The starting design was a 121-residue nanobody, modelled against a SWIM-type domain-containing protein from Diversispora. None of the binders here was made or tested, so every structure and every effect on binding is a prediction.

Target sequence: MNNFQSDNGEGSSSVLGKRKADKRGPSNTESKRKKAKNKNEPEKRAARIIKTCNKENKKRIERALTEFLHLVGFKEINPTHQEYSVLGPTGHVYTAVISSTVSCSCPDFSLGFHCKHLFFVFLKVLKINSNCYLTYQKALITPELRFIFKKSSKIVLPTEKEIEKLMAIASIKRKPIDGNCSVCMEPLNNGQKLIWCQSGCGNNIHQDCFSEWTTQKVTCVYCRTEWKNRM

Starting nanobody: QVQLQESGGGLVQAGGSLRLSCTYSGQSSIYYADGWFRQAPGKERETVATIVDFDGKTQYADAVKGRFTISRDNAKDTVYLEMNSLKPEDTAVYYCASAGNPDSRPGDYNWGQGTQVTVSS

Backbone model:
Amino acid sequence: MNNFQSDNGEGSSSVLGKRKADKRGPSNTESKRKKAKNKNEPEKRAARIIKTCNKENKKRIERALTEFLHLVGFKEINPTHQEYSVLGPTGHVYTAVISSTVSCSCPDFSLGFHCKHLFFVFLKVLKINSNCYLTYQKALITPELRFIFKKSSKIVLPTEKEIEKLMAIASIKRKPIDGNCSVCMEPLNNGQKLIWCQSGCGNNIHQDCFSEWTTQKVTCVYCRTEWKNRM
Amino acid sequence: QVQLQESGGGLVQAGGSLRLSCTYSGQSSIYYADGWFRQAPGKERETVATIVDFDGKTQYADAVKGRFTISRDNAKDTVYLEMNSLKPEDTAVYYCASAGNPDSRPGDYNWGQGTQVTVSS
């Protein structure tokens, strides 16, 4: 099920050679190229507006408001581009980006989801109301970005000591990665992908072994707690 | 949960002025749009003025154009309605409300409690 082959064959980036532009000089057809610069035209959004917040995103909003999520870093790259370091329940820190498009370095975003880390930034860091349509857009325009970033001047980061305390809390909830997976009896640290019980005992399990366990019920292998925090 | 609180209502003579304020409390005040609405006794609630939060674009009812001004102060999380040249027909309970997106309907707005404005002749 997790058999996406790592692409070790990408050694053929076929365009490593950079083409130099040939300078033939314009031949008198300049009118079409001059029309691209019109400052009065409305800014085009990089993705289609999403009119409603679907049911899955409402669940992610609720998780963003209630789960162990903390802002641990912040960078303003330019007036329409900000980056946020978000500590999550797994003890990992992911980078959420809000700009003309939004993104996050977390696995859920790479699978195509509007992840809870993005919702956390919109709702808890930027203080946007959960009913506001901006919270679930894939793309934002300059007036919207300028408006929501006015609140970022009030961002107060934890101190280094506070961050260490938050990291320790996250680590305590997740058990150390040692010993064997209870399903396959192989070492947890054998190169396979891991997931862990966030709602209950904090024990680790191989992702594939969890998938085999959960064909009937979505519960933790160790503590039998319902697996509610899988996203 | 965001709560809205109107203030600044009261009794004023015709031709006078009032400034209504709508203050947000709670977690967040950023929405798509804010507005002022009014309801006179025995009448349906009507839109008075609206403002789109991110670009400041406004709209006004014909009856108040040129006399009323809606504005937003993001630093104070407050929406204002400046009411000038008041007339007895402006007498109503005034409400502020916020909408989360362009397609929101009045039932989905976040409404304030209302403040009475009475204009005497």

Residues are numbered sequentially along each chain, not by an antibody scheme. All three of the nanobody's binding loops, the CDRs, met the target. In CDR1, Ser28, Ile30 and Tyr31 lay along the target loop running from Lys127 to Asn129. In CDR2, Asp53 and Phe54 rested against the target helix carrying Phe147. Tyr32 of CDR1 and a stretch of CDR3 gathered around the target's Tyr133. Salt bridges joined the binder's Asp77 and Asp103 to the target's Lys151 and Lys51, respectively.

Each variant was built on the best design so far, the current lead, and compared with it.

## Isoleucine 30 to tyrosine

Against the starting design, mutating isoleucine 30 to tyrosine in CDR1 likely lost on binding. The isoleucine had nestled among the target's Ile128, Phe147 and Lys151, while its backbone hydrogen-bonded to that of Asn129. The variant could not be placed reliably on the target, so its contacts are unknown. A long, rigid ring with a polar tip may have been too much for a largely hydrophobic space that suited a compact, branched side chain.

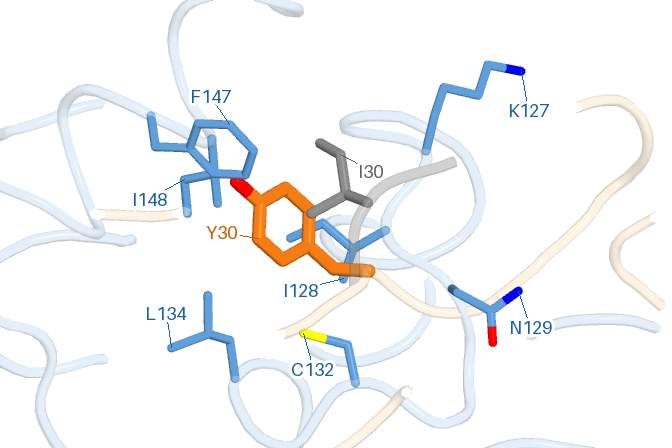
Isoleucine 30 (gray) to tyrosine (orange), overlaid on the earlier pose, with target residues including Ile128, Asn129 and Phe147 in blue. These views use one predicted model apiece and draw its polar contacts as dashes; the text goes by what most predictions agree on, which may be fewer bonds.

## Serine 29 to aspartate

The short verdict on serine 29 to aspartate was much worse predicted binding. This CDR1 serine had only grazed the target's Lys127 and Lys151. An acid near lysines might look like an easy salt bridge, but the variant had no dependable pose, and the serine's faint contacts do not explain so large a loss.

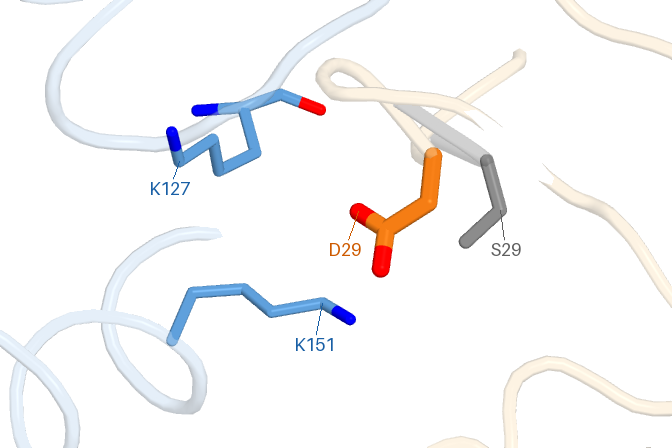
Serine 29 to aspartate, overlaid on the earlier pose beside the target's Lys127 and Lys151.

## Phenylalanine 54 to asparagine

Compared with the current lead, phenylalanine 54 to asparagine was predicted to reduce affinity sharply. The CDR2 ring had covered Pro143, Glu144 and Phe147 on the target helix, and no convincing complex emerged without it. Proline and phenylalanine offer a broad nonpolar surface, which a small, polar amide was probably ill equipped to bury.

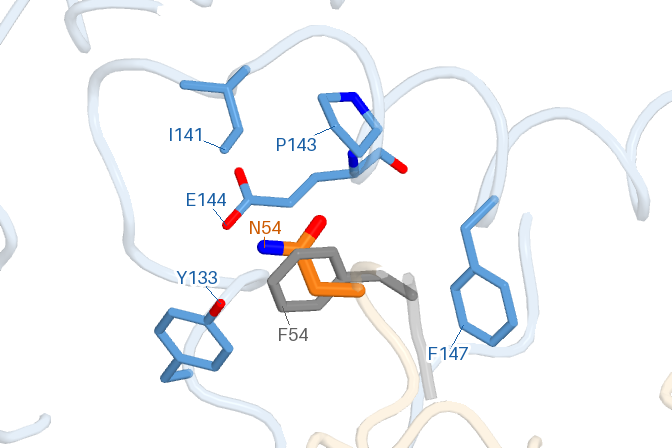
Phenylalanine 54 to asparagine, set on the earlier pose with the target's Pro143, Glu144 and Phe147.

## Proline 102 to isoleucine

Proline 102 to isoleucine likely lost on binding, and by a wide margin. The CDR3 proline had leaned against the target's Tyr133, whereas the variant's placement was uncertain. Proline sits well against aromatic rings and also restricts its own backbone. Isoleucine keeps the hydrophobic character, so the loss suggests that shape or loop stiffness mattered here.

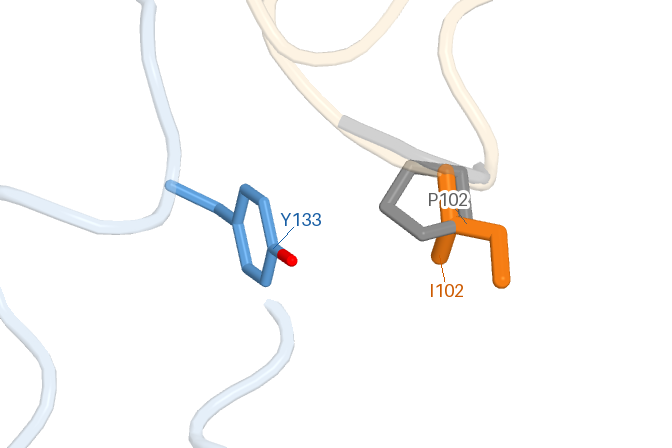
Proline 102 to isoleucine, overlaid on the earlier pose next to the target's Tyr133.

## Glycine 100 to serine

In a word, the prediction for glycine 100 to serine was worse. This CDR3 glycine had formed a main-chain hydrogen bond with the backbone of the target's Tyr133. The variant gave no trustworthy pose to inspect, but even a small side chain could have crowded that close approach or disfavored a bend that glycine makes easily. The starting design remained the lead.

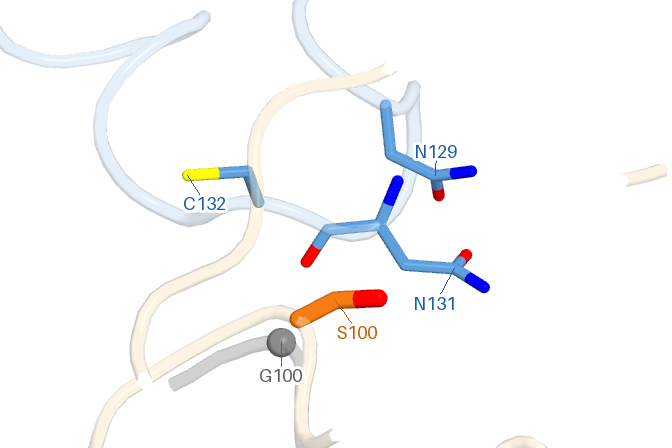
Glycine 100 to serine, set on the earlier pose near the target's Asn129, Asn131 and Cys132.

## Asparagine 101 to serine

Asparagine 101 to serine was predicted to enhance affinity over the current lead. Both residues touched the target's Tyr133 from CDR3, but the nanobody settled into a different position. The shorter polar side chain may have let the loop fit more comfortably around the ring, although the unchanged contact partner leaves the cause unclear. Ser101 was carried forward.

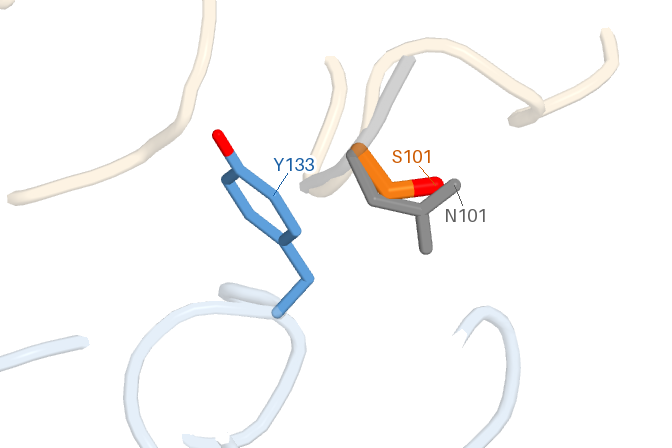
Asparagine 101 to serine beside the target's Tyr133, with the previous binder overlaid on the new pose.

## Tyrosine 31 to phenylalanine

Against the new lead, tyrosine 31 to phenylalanine likely tied on binding. Removing the hydroxyl cost this CDR1 residue its hydrogen bond to the target's Asn129, but the ring stayed against that residue and also reached Asn131. The pose moved, and the binder's Ser28 gained a hydrogen bond to the target's Lys127 backbone and contact with Ile128. Gains and losses may have cancelled, and the mutation was not adopted.

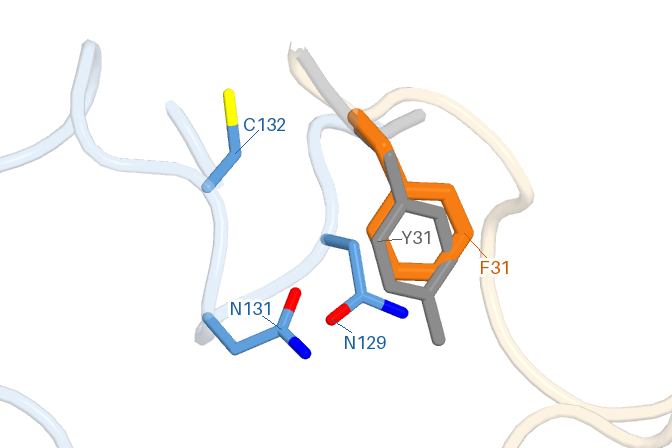
Tyrosine 31 to phenylalanine near the target's Asn129, Asn131 and Cys132, with the previous binder overlaid on the new pose.

## Glutamine 59 to methionine

One word covered the predicted effect of glutamine 59 to methionine: neutral. Although the nanobody shifted, neither side chain at this CDR2 position kept a consistent contact with the target. A more hydrophobic residue presumably had little to offer without a surface to bury. Gln59 stayed.

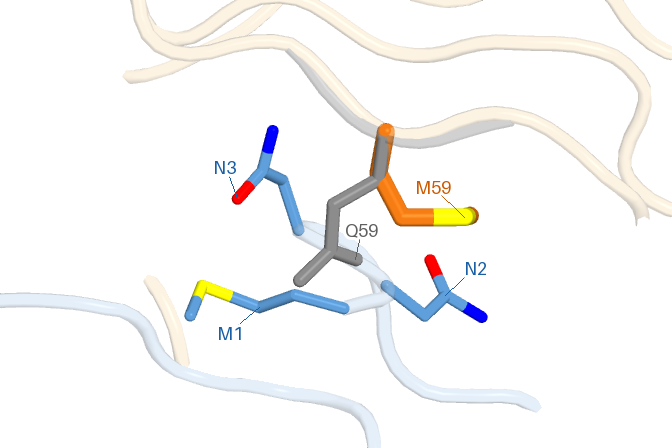
Glutamine 59 to methionine with the target's Met1, Asn2 and Asn3, the previous binder being overlaid on the new pose.

## Serine 28 to glycine

Serine 28 to glycine was computed to strengthen binding relative to the current lead. The serine had rested against the target's Asn129 and hydrogen-bonded to it through the binder's backbone. Glycine gave up the packing but kept the bond, and the pose adjusted. With no side chain to accommodate, CDR1 may have followed the target loop more easily. Gly28 joined Ser101 in the lead.

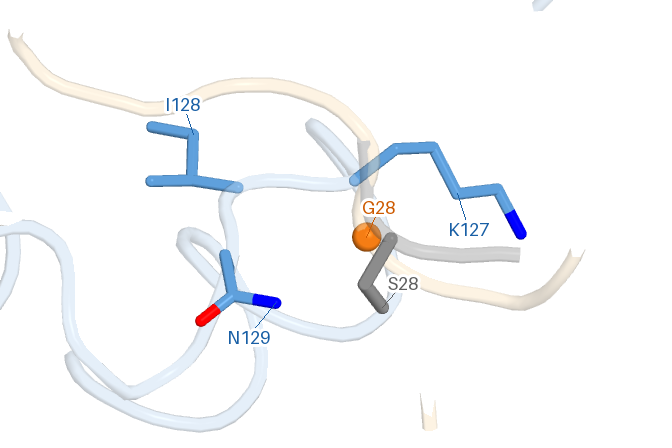
Serine 28 to glycine along the target's Lys127, Ile128 and Asn129, with the previous binder overlaid on the new pose.

## Threonine 50 to tyrosine

Threonine 50 to tyrosine likely drew level with the current lead on binding. Both versions of this CDR2 residue met Phe4, near the target's N-terminus, and in the variant the binder's Tyr109 added a hydrogen bond to the Phe4 backbone. Neither the larger ring nor the extra bond showed up as a net benefit, perhaps because threonine already covered that spot adequately. Thr50 was retained.

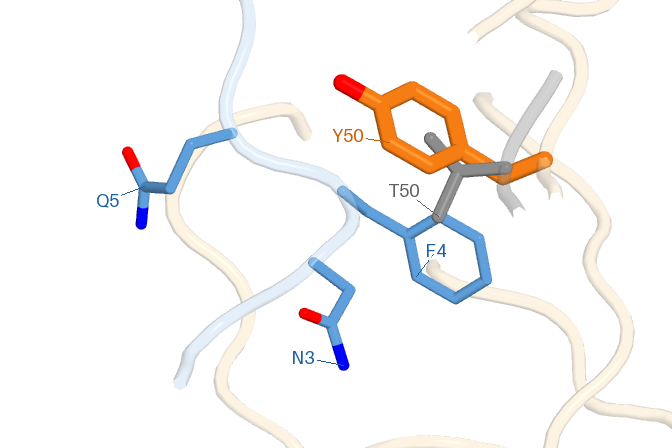
Threonine 50 to tyrosine beside the target's Asn3, Phe4 and Gln5.

## Tyrosine 31 to phenylalanine, alongside Gly28

Tried on the updated lead, tyrosine 31 to phenylalanine earned a one-word prediction: better. Again the ring stayed against the target's Asn129 and the hydrogen bond disappeared, which does not by itself explain a gain. The only sequence difference from the earlier attempt was Gly28, so that glycine may have seated the loop where a plain ring fitted better than one with a hydroxyl. A mutation's value can depend on its neighbors. Phe31 was carried forward with Gly28 and Ser101.

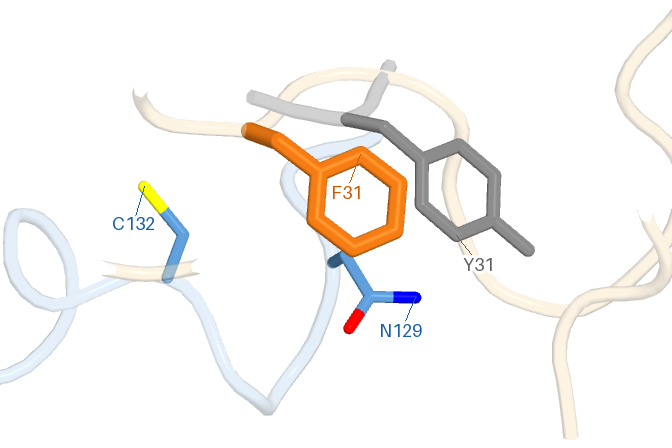
Tyrosine 31 to phenylalanine next to the target's Asn129 and Cys132.

## Tyrosine 32 to alanine

Compared with the current lead, tyrosine 32 to alanine was predicted to weaken binding. Alanine still reached the target's Tyr133 from CDR1, but a methyl group offers much less surface than an aromatic ring. Elsewhere, the binder's Ile30 picked up contact with the target's Lys127, while the binder's Tyr109 parted from the target's Phe4. Thinner coverage of the target's aromatic residues plausibly outweighed the gain, and Tyr32 stayed.

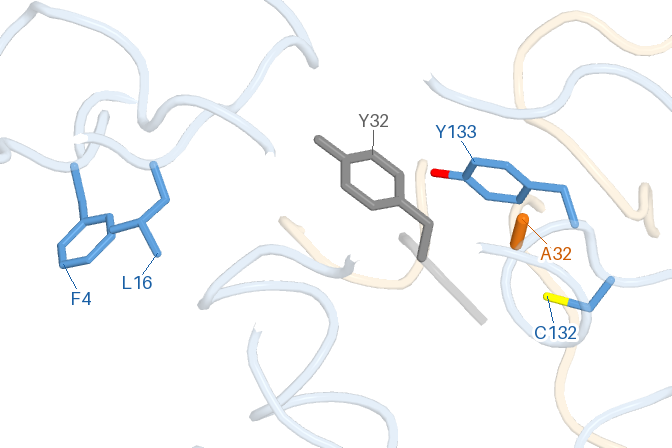
Tyrosine 32 to alanine among the target's Phe4, Leu16, Cys132 and Tyr133.

## Glycine 28 to asparagine

Glycine 28 to asparagine likely lost to the current lead on binding. Locally it looked productive: the residue kept its backbone hydrogen bond to the target's Asn129, added hydrogen bonds to the backbones of Leu123 and Ile128, and lay against Lys127 and Ile128.

Next door, however, the binder's Gln27 lost its own hydrogen bond to the target's Ile128 backbone, along with its contacts to Leu65 and Asn129. Asparagine seems to have gained at its neighbor's expense. Together with the serine result, this suggests that position 28 worked best without a side chain, and Gly28 was kept.

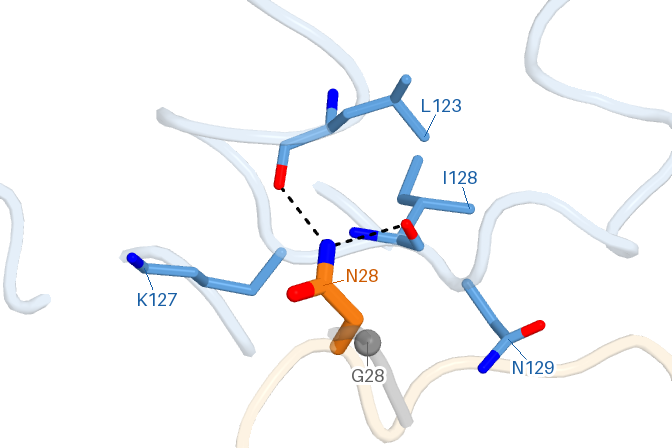
Glycine 28 to asparagine with the target's Leu123, Lys127, Ile128 and Asn129.

## Tyrosine 32 to leucine

Put briefly, the predicted binding for tyrosine 32 to leucine was far worse. Leucine maintained contact with the target's Tyr133, while the binder's Gln27 came away from the target's Leu65. Since even alanine had cost less, lost bulk cannot be the whole explanation. A branched side chain may have fitted awkwardly where a flat ring had been and disturbed the rest of CDR1. The lead was unchanged.

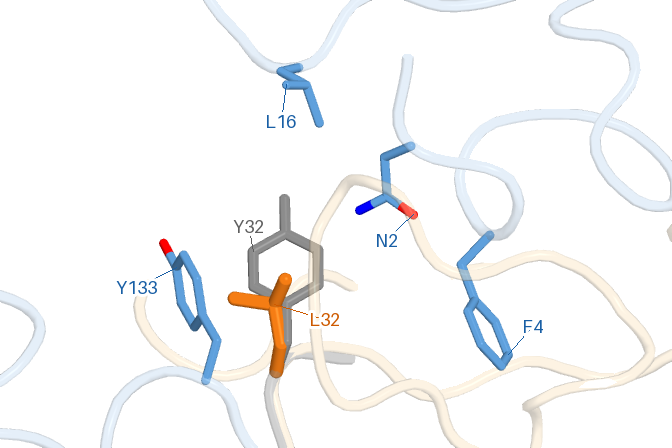
Tyrosine 32 to leucine among the target's Asn2, Phe4, Leu16 and Tyr133.

## Phenylalanine 31 to leucine

Phenylalanine 31 to leucine was predicted to cut affinity steeply relative to the current lead. Leucine preserved the contact with the target's Asn129 and extended to Asn131. The binder's Tyr32 also gained contact with the target's Phe4 and a hydrogen bond to its Ser6 backbone.

Yet the binder's Gln27 again lost its hold on the target's Leu65, Ile128 backbone and Asn129. An aromatic ring at position 31, whether tyrosine or phenylalanine, may have supported the shape of CDR1 in a way leucine could not. Phe31 stayed.

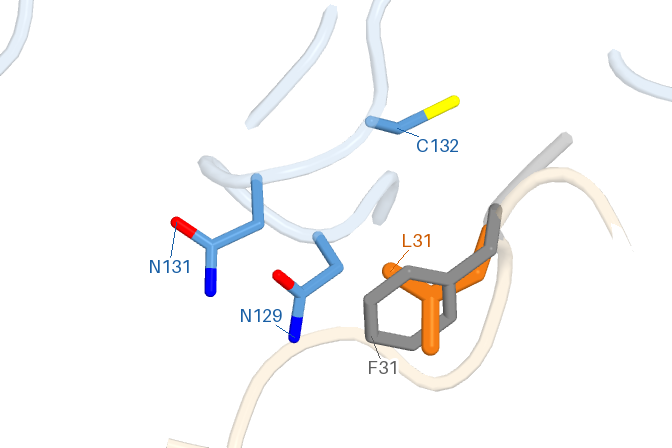
Phenylalanine 31 to leucine beside the target's Asn129, Asn131 and Cys132.

## The final design

The best design combined serine 28 to glycine, tyrosine 31 to phenylalanine and asparagine 101 to serine. Its predicted binding was far better than that of the start, and its interface was modelled with confidence.

Final sequence: QVQLQESGGGLVQAGGSLRLSCTYSGQGSIFYADGWFRQAPGKERETVATIVDFDGKTQYADAVKGRFTISRDNAKDTVYLEMNSLKPEDTAVYYCASAGSPDSRPGDYNWGQGTQVTVSS

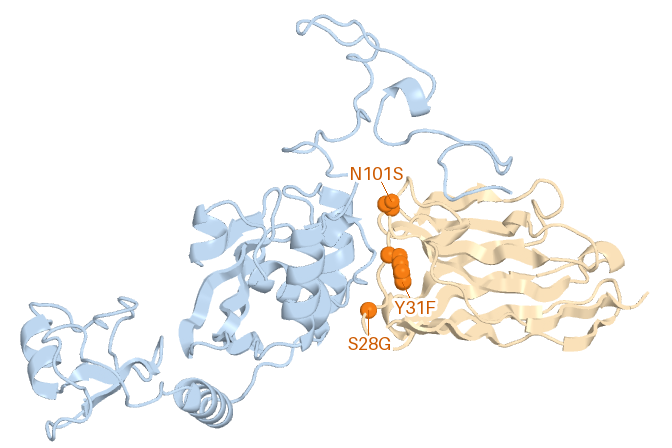
The whole final complex, with the target in pale blue, the binder in pale orange and the side chains that differ from the start as orange spheres.

## What this target wants from a binder

Along the target loop from Lys127 to Ser130, the predictions favored a close CDR1 fit rich in backbone hydrogen bonds. That meant glycine at binder position 28, a small serine at 29, a compact hydrophobic isoleucine at 30 and an aromatic ring at 31, preferably phenylalanine once Gly28 was present. The binder's Gln27 was never mutated, but every variant that lost its contacts fared worse.

Around the target's Tyr133, the favored binder residues were an aromatic Tyr32 and the compact CDR3 run of Gly100, Ser101 and Pro102. On the target helix bearing Pro143 and Phe147, the large nonpolar ring of the binder's Phe54 was strongly preferred to a small amide. The final model also kept the salt bridges from the binder's Asp77 and Asp103, whose importance went untested, and surrounded the target's Phe4 with the binder's Ala33, Phe37, Thr50, Ala99 and Tyr109.

Binder positions 50 and 59 tolerated the mutations tried without benefiting. The predictions argued against added bulk at 28, 30 or 100, an aspartate at 29, and giving up the rings at 31, 32, 54 or 102. They favored modest trimming of side chains that left those rings and the backbone hydrogen bonds in place.